# Fitting a minibinder to a bacterial peroxiredoxin

A tyrosine sits in a short loop between two strands of the target, a bacterial thioredoxin-dependent peroxiredoxin. Beside it lies a methionine, while the rest of the site includes several lysines and a proline at the start of a helix.

Target sequence: MLNENQKCPDIQLDNQNGECVSFSDYLGKKIVLYIYPKDDTPGCTIEAQEFSALLEKFQEKNTHIFGLSKDSTKKHESFCKKYNLSVDLLSDPEGELIDALGAWQEKNMYGRKYMGIVRTTYLLNEEGKVEKIWEKVKAKGHAQEILDYIS

The starting binder has 65 residues and three helices: QPYYSDRERRALRRRLHRRAKRILAEMDAAGGAVSDDLEREILDLEDFLEDQFGEDFDEFLRADQ

Backbone model:
């Protein structure tokens, strides 16, 4: 994980529309960057739906929302269309940003170890620096939890 | 979600235990190289156990001891 007040790496990634995103374009706004394992799974779908449902309220708080996973831009596009999602989803197929943010970890299922994404959310302040990190996030209710924190 | 009776919850837990055991066997056969499809199965079950029982894999599978 990064430390509080540490600058988030400005790694450019494409969103669900094939648009190149740079975090430096969002200076002056807060960023919620929620890192999730895989498109079109139950938890990730609930999380994306809940952030999409609250998007206007985040905008009122000068806050932009990005989802982040290793899924391709095409998978993100399909995911957004299937569930009518309005949240921006970033594609990190090589896991460069996900790994730099410490979300790529060894997971354990009853003694069986494998590498995977641990659901993690970063709040970046208006200078692109880490304000708060939520680790091992439970998808349901999380978008409201973040909104409550910044309100 | 509809409220589950005690009988329905026990039947559900038995089905999920079998599903978890199949996933563990696939993980053993893969030697830690979890495929995209297997990861989806793991995530689906993990999300369901958390939502329905407030349990992680270790807590849930321990009942089979």
């Amino acid at each position: 994980m990064l430390n509080e007040n540490q600058k988030c790496p400005d790694i450019q990634l494409d969103n669900q529309n094939g648009e190149c995103v740079s975090f430096s374009d969002y200076l002056g706004k807060k960023i919620v960057l929620y890192i999730y394992p895989k498109d079109d799974t139950p938890g990730c779908t609930i999380e994306a739906q809940e952030f999409s449902a609250l998007l206007e309220k985040f905008q009122e708080k000068n806050t932009h929302i990005f989802g982040l996973s290793k899924d391709s831009t095409k998978k993100h596009e399909s995911f957004c269309k299937k569930y009518n999602l309005s949240v921006d989803l970033l594609s990190d197929p090589e896991g460069e940003l996900i790994d730099a943010l410490g979300a790529w970890q060894e997971k354990n299922m009853y003694g069986r170890k494998y590498m995977g994404i641990v659901r993690t959310t970063y709040l970046l302040n208006e200078e692109g620096k880490v304000e708060k990190i939520w680790e091992k996030v439970k998808a349901k209710g999380h978008a409201q939890e973040i909104l409550d924190y910044i309100s | 979600q509809p409220y589950y009776s005690d009988r329905e919850r026990r039947a559900l837990r038995r089905r999920l235990h079998r599903r978890a055991k199949r996933i563990l066997a696939e993980m053993d056969a893969a030697g830690g190289a979890v495929s995209d499809d297997l990861e989806r199965e793991i995530l689906d079950l993990e999300d369901f156990l958390e939502d329905q029982f407030g349990e992680d894999f270790d807590e849930f599978l321990r009942a089979d001891q």

Every structure here is predicted, and each verdict on binding is computed from the modelled interface rather than measured. Each variant is built on the running best and compared with it. Target residues are identified as such; all others belong to the binder.

## Helix 2 and target K38

The first variant is A20E/E39I. A20, in helix 1, only grazes target M109, while E39, in helix 2, lies against target K38 and forms a salt bridge with it. The pair is expected to hurt greatly, and the starting design stays. No reliable bound arrangement emerges, so new contacts cannot be read. Losing the salt bridge and placing a charge near methionine are both plausible causes.

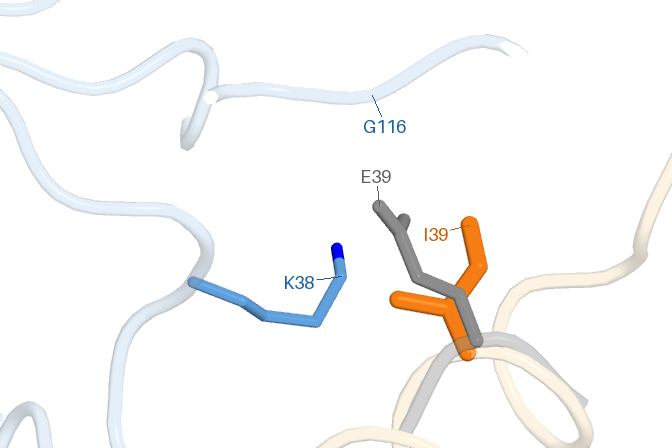
E39I is shown with target K38 and G116, with the old side chain in gray, the new one in orange and target residues in blue. Each close-up shows one of several predicted models, with close polar atoms joined by dashes; only those that persist from model to model count as bonds in the text.

E46D shortens a helix 2 acid that has no consistent target partner. The mutation is predicted to be harmless but brings no gain and is not kept. Aspartate finds no partner either, which probably explains the tie.

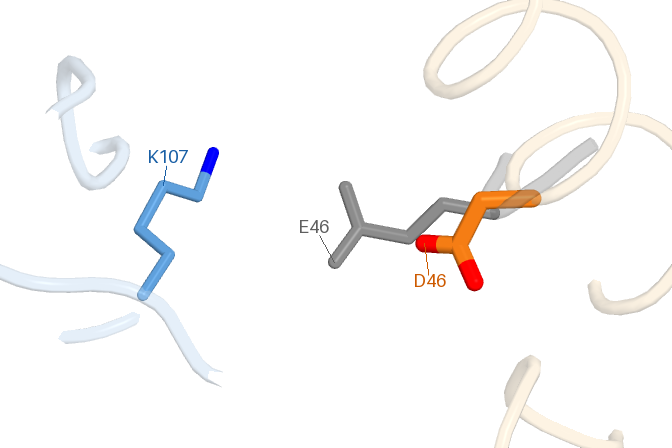
E46D is shown beside target K107.

## Helix 3 and the tyrosine loop

D36Q/D58N turns two acids into amides. D36, in helix 2, forms a salt bridge with target K38; D58, in helix 3, rests on target Y110 and hydrogen-bonds to its backbone. The variant underperforms in silico and is dropped. Q36 now hydrogen-bonds to the lysine, while N58 bonds to the backbone of target N108 and Y110 but loses the packing. Giving up the charge pair may be the cost, although this variant cannot separate the mutations.

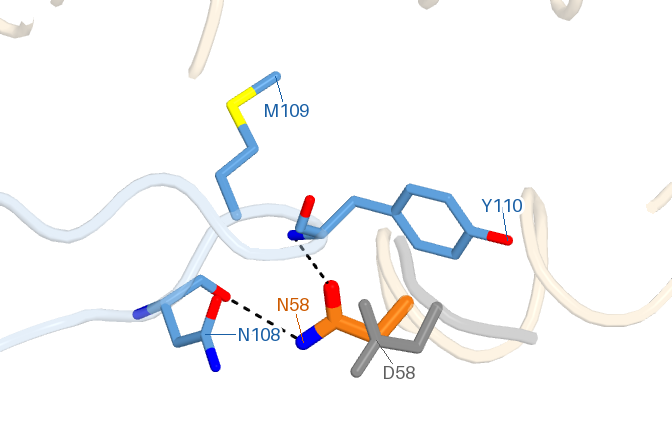
D58N appears with target N108, M109 and Y110.

L61M replaces a helix 3 leucine that leans on target Y110. It is expected to enhance affinity and becomes the running best. M61 keeps that contact, and binder F57 now reaches the tyrosine too. Unbranched, flexible methionine may let the helix settle more closely around the ring.

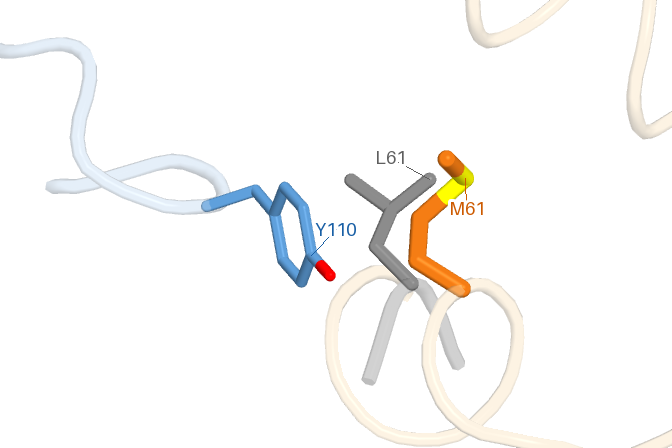
L61M is shown next to target Y110.

## The acids along helix 2

With M61 in place, E46 touches target M109, and E46G removes its side chain. Predicted affinity is essentially unchanged, so glutamate stays. Glycine makes no lasting contact, suggesting that the lost packing contributes little.

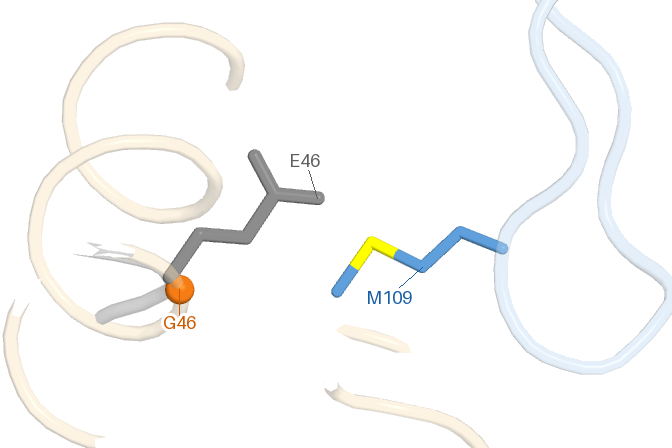
E46G is shown with target M109.

E50D/F57M alters a helix 2 glutamate that pairs with target K138 and a helix 3 ring that lies against target M109 and Y110. The combination is predicted to be harmful and is set aside. D50 touches the lysine without a salt bridge, and M57 retains only the methionine contact. Binder I23 and L24 gain packing on target M109 as M27 loses it, and D58 stops packing against target Y110. Either the acid's shorter reach or the missing ring could be responsible.

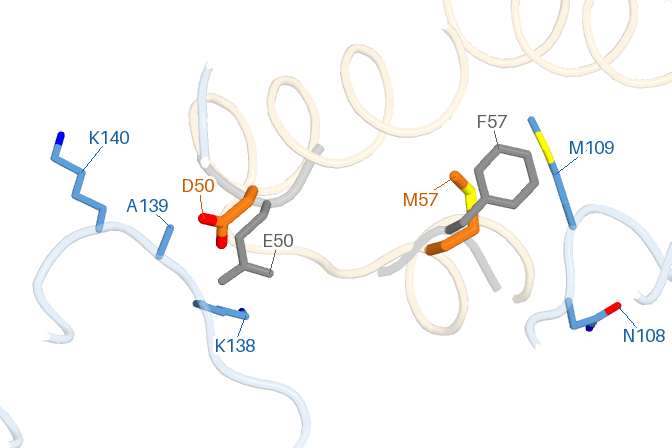
F57M and E50D are shown with target N108, M109, K138 and K140, with the old binder laid onto the new pose.

R15Y/D44E changes R15, a helix 1 residue with no regular target contact, and D44, which brushes target T41 and P42 from helix 2. The variant ties in silico and is not adopted. Y15 stays uninvolved and E44 only skims the proline, so both positions appear peripheral.

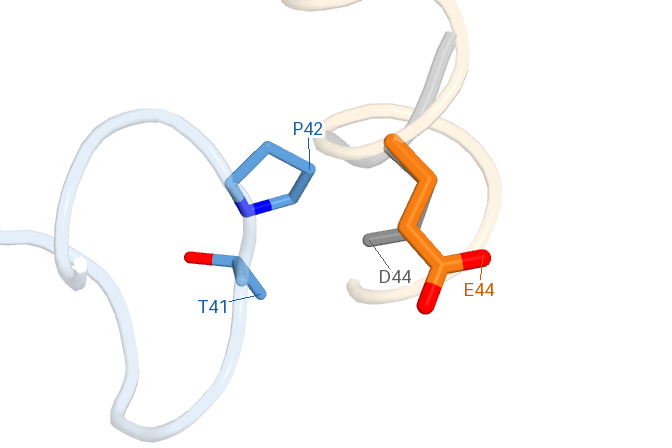
D44E appears alongside target T41 and P42.

## Target R112 and the loop around target D40

In L24E/R40Y, the helix 1 leucine being replaced packs against target Y110 and R112. The helix 2 arginine lies along target K38 and T41 and hydrogen-bonds to the backbone of target D39 and D40. The pair is expected to reduce affinity sharply and is discarded. E24 gains a salt bridge to target R112 but leaves the tyrosine; Y40 keeps the packing but loses the bond to target D39. The new charge pair apparently cannot repay these losses.

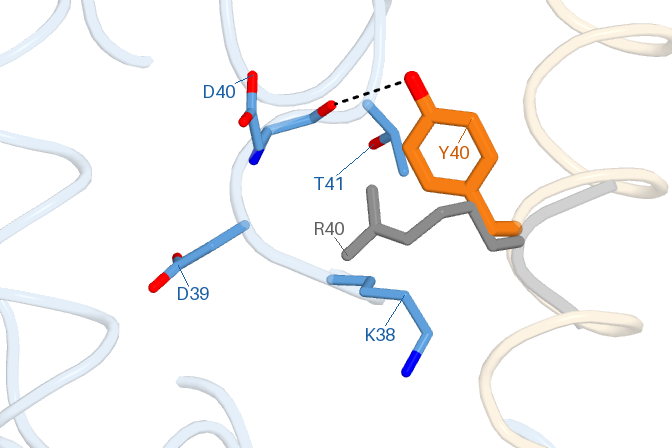
R40Y is shown with target K38, D39, D40 and T41.

D28W/R40I replaces the same arginine along with D28, the helix 1 salt-bridge partner of target R112. This variant underperforms in silico, leaving the running best in place. W28 packs against target R112, which also gains a hydrogen bond from the backbone of binder L24, but I40 touches only target K38. An isoleucine side chain cannot donate hydrogen bonds to the loop, a likely part of the penalty.

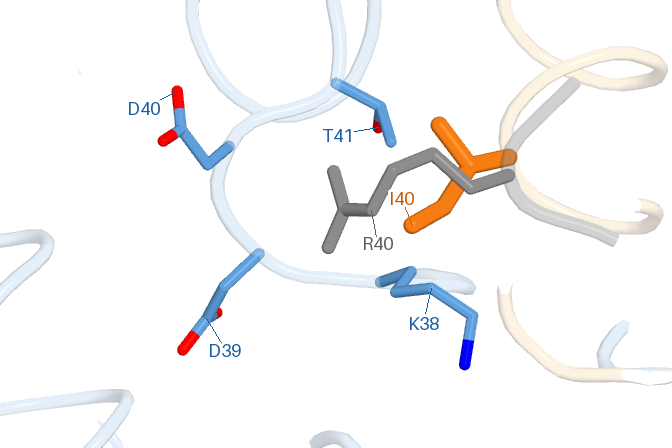
R40I is shown against the target stretch from K38 to T41.

## Around target P42

D47E/D58N lengthens D47, a helix 2 acid that touches target P42 and bonds to the backbone of target G43, and again changes D58 beside target Y110. The pair is predicted to be neutral and is not retained. E47 packs against target P42 and G43 without the hydrogen bond, and N58 repeats its earlier backbone bonds. Tolerance of D58N here points toward D36Q as the earlier liability.

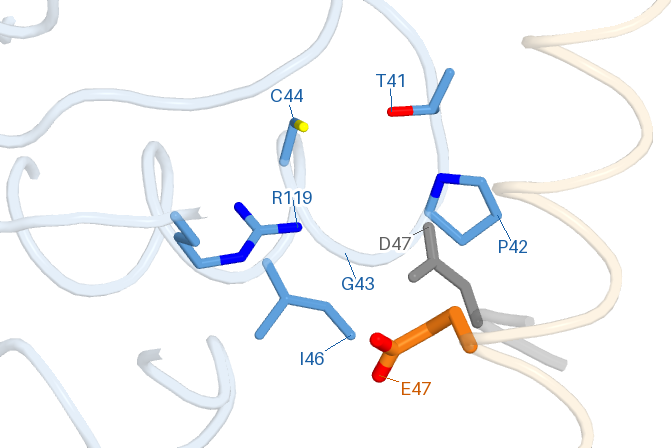
D47E appears among target T41, P42, G43, C44, I46 and R119.

L24M/D47Q revisits the leucine on target Y110 and R112 and the aspartate on target P42 and G43. It is expected neither to help nor to hurt, and the running best stands. M24 preserves leucine's contacts, and binder I23 gains one with target M109. Q47 loses the hydrogen bond but spreads across target P42, G43 and I46, perhaps an even trade.

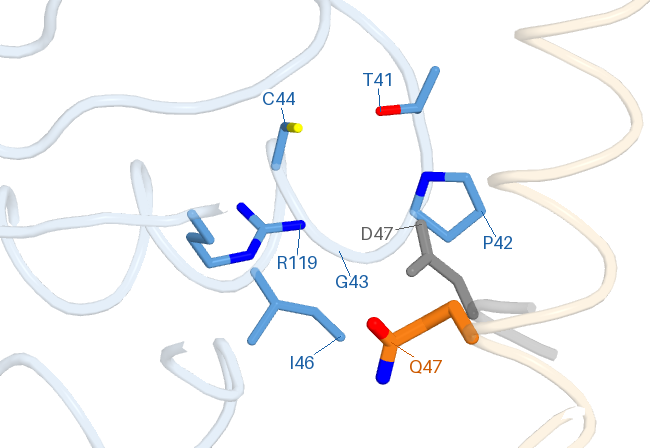
D47Q is shown with target residues including P42, G43 and I46.

D28Y/D47F puts aromatic rings in place of the acids that engage target R112 and G43. The change is predicted to be harmless, with no advantage to carry forward. Y28 rests on target R112, and F47 covers target P42, G43 and I46. The backbone of L24 also bonds to target R112, and binder D51 pairs with target K140. These gains may offset the lost polar contacts, and tolerance of a ring at 28 makes R40I the likelier problem in D28W/R40I.

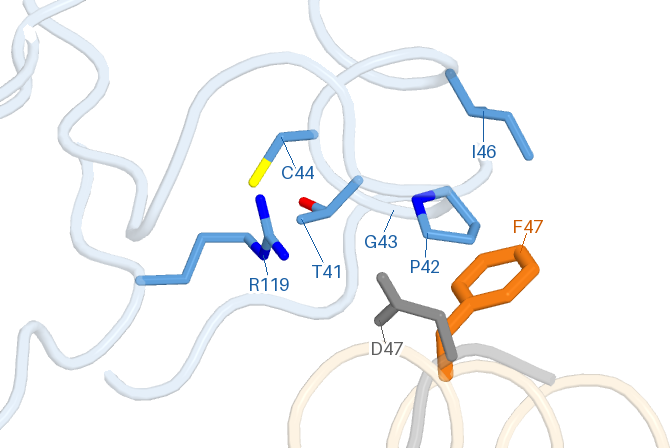
D47F is shown with target residues including P42, G43, C44 and I46.

## Binder D36 and the target's basic residues

D36V/D58W replaces the acid paired with target K38 and the acid bonded to the backbone of target Y110. It is predicted to be very harmful and is rejected. V36 hardly reaches the lysine, and W58 packs against target M109 and Y110 without the hydrogen bond. Binder H17 and I23 gain contacts, but R40 loses part of its hold and E50 loses its salt bridge. Such scattered changes suggest that the binder shifts on the site.

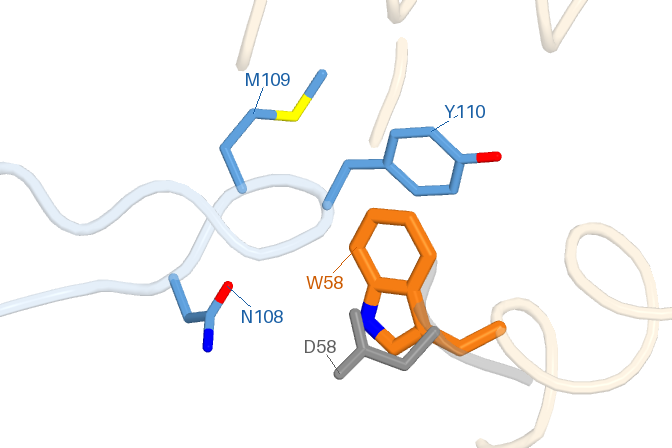
D58W appears with target N108, M109 and Y110.

D36F/E46R again replaces that partner of target K38, together with the glutamate touching target M109. The variant underperforms badly in silico and is not kept. F36 offers the lysine only packing, while R46 brings positive charge close to target K107 and R119. Since position 46 tolerates aspartate and glycine, any harm there more likely comes from repulsion than from losing glutamate. The missing salt bridge at 36 may also contribute.

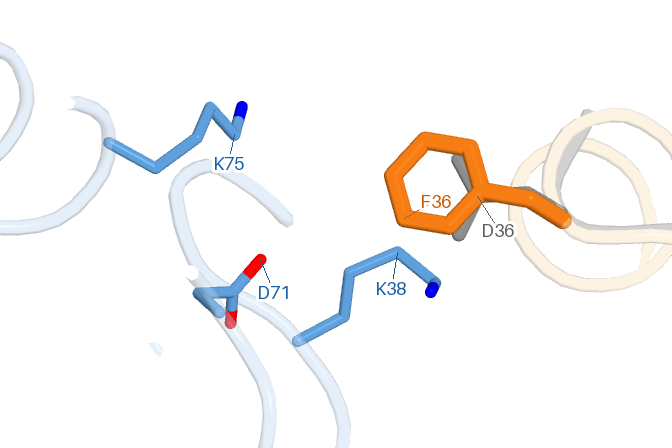
D36F is shown with target K38, D71 and K75.

## Packing along helix 2

I42F enlarges a helix 2 side chain that sits against target M109 and Y114. This single mutation is expected to reduce affinity greatly, so isoleucine stays. F42 has the same partners, while binder L24 gains contact with target M109 and M27 loses contact with target R112. These modest changes do not explain so large a penalty; the ring may be too bulky for the space.

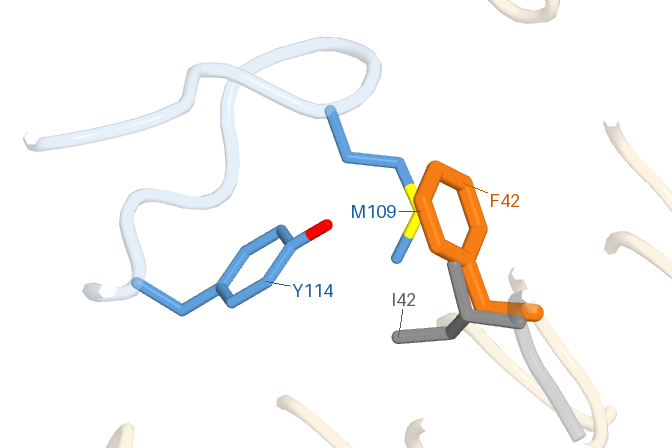
I42F is shown beside target M109 and Y114.

D51L/F53L changes two residues late in helix 2: D51, which only brushes target K140, and F53, which has no persistent target contact. The pair is expected to help and becomes the running best. L51 packs against target P42 and I46, while L53 remains unengaged. Binder H17 and A20 gain contacts with target Y110, although F57 leaves that ring, D58 loses its backbone bond and M27 leaves target M109. Covering a nonpolar patch with leucine is a plausible explanation, but an internal effect of F53L cannot be excluded.

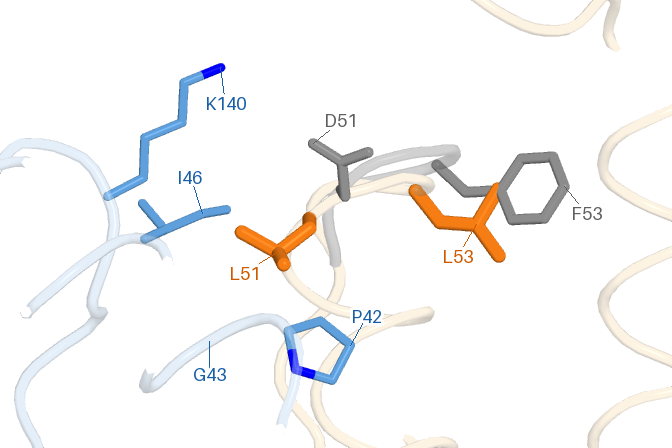
D51L and F53L are shown with target P42, G43, I46 and K140.

## The interface as a whole

The best design overall carries D51L/F53L/L61M. It outperforms the starting design in silico, and its interface is predicted with confidence.

Final sequence: QPYYSDRERRALRRRLHRRAKRILAEMDAAGGAVSDDLEREILDLEDFLELQLGEDFDEFMRADQ

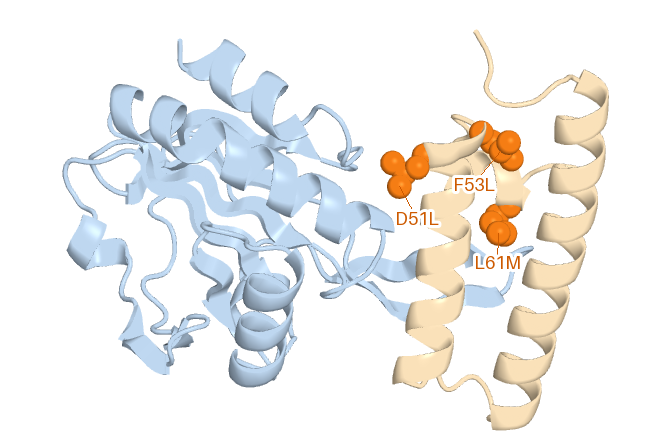
The final complex is shown with the target in pale blue, the binder in pale orange and the side chains changed by D51L/F53L/L61M as orange spheres.

The predictions favor a closely fitted nonpolar surface around target M109, Y110 and Y114, supplied chiefly by binder L24, M27, I42, F57 and M61. Shape matters here: single mutations support methionine over leucine at 61 and, strongly, isoleucine over phenylalanine at 42. Along helix 2, L43 covers target P37, K38 and T41, and leucine at 51, tested only with F53L, suits target P42 and I46. Position 47 accepts acidic, amide or aromatic side chains in the combinations tried.

Around this packing, the predictions favor acids at 36 and 39 facing target K38, glutamate at 50 reaching target K138, and arginine at 40 bonding to the backbone around target D40, though all these preferences are inferred from paired mutations. They argue against trading those polar residues for hydrophobic bulk, putting a charge at 20 or 24 beside the tyrosine loop, or placing a positive side chain at 46 near target K107 and R119.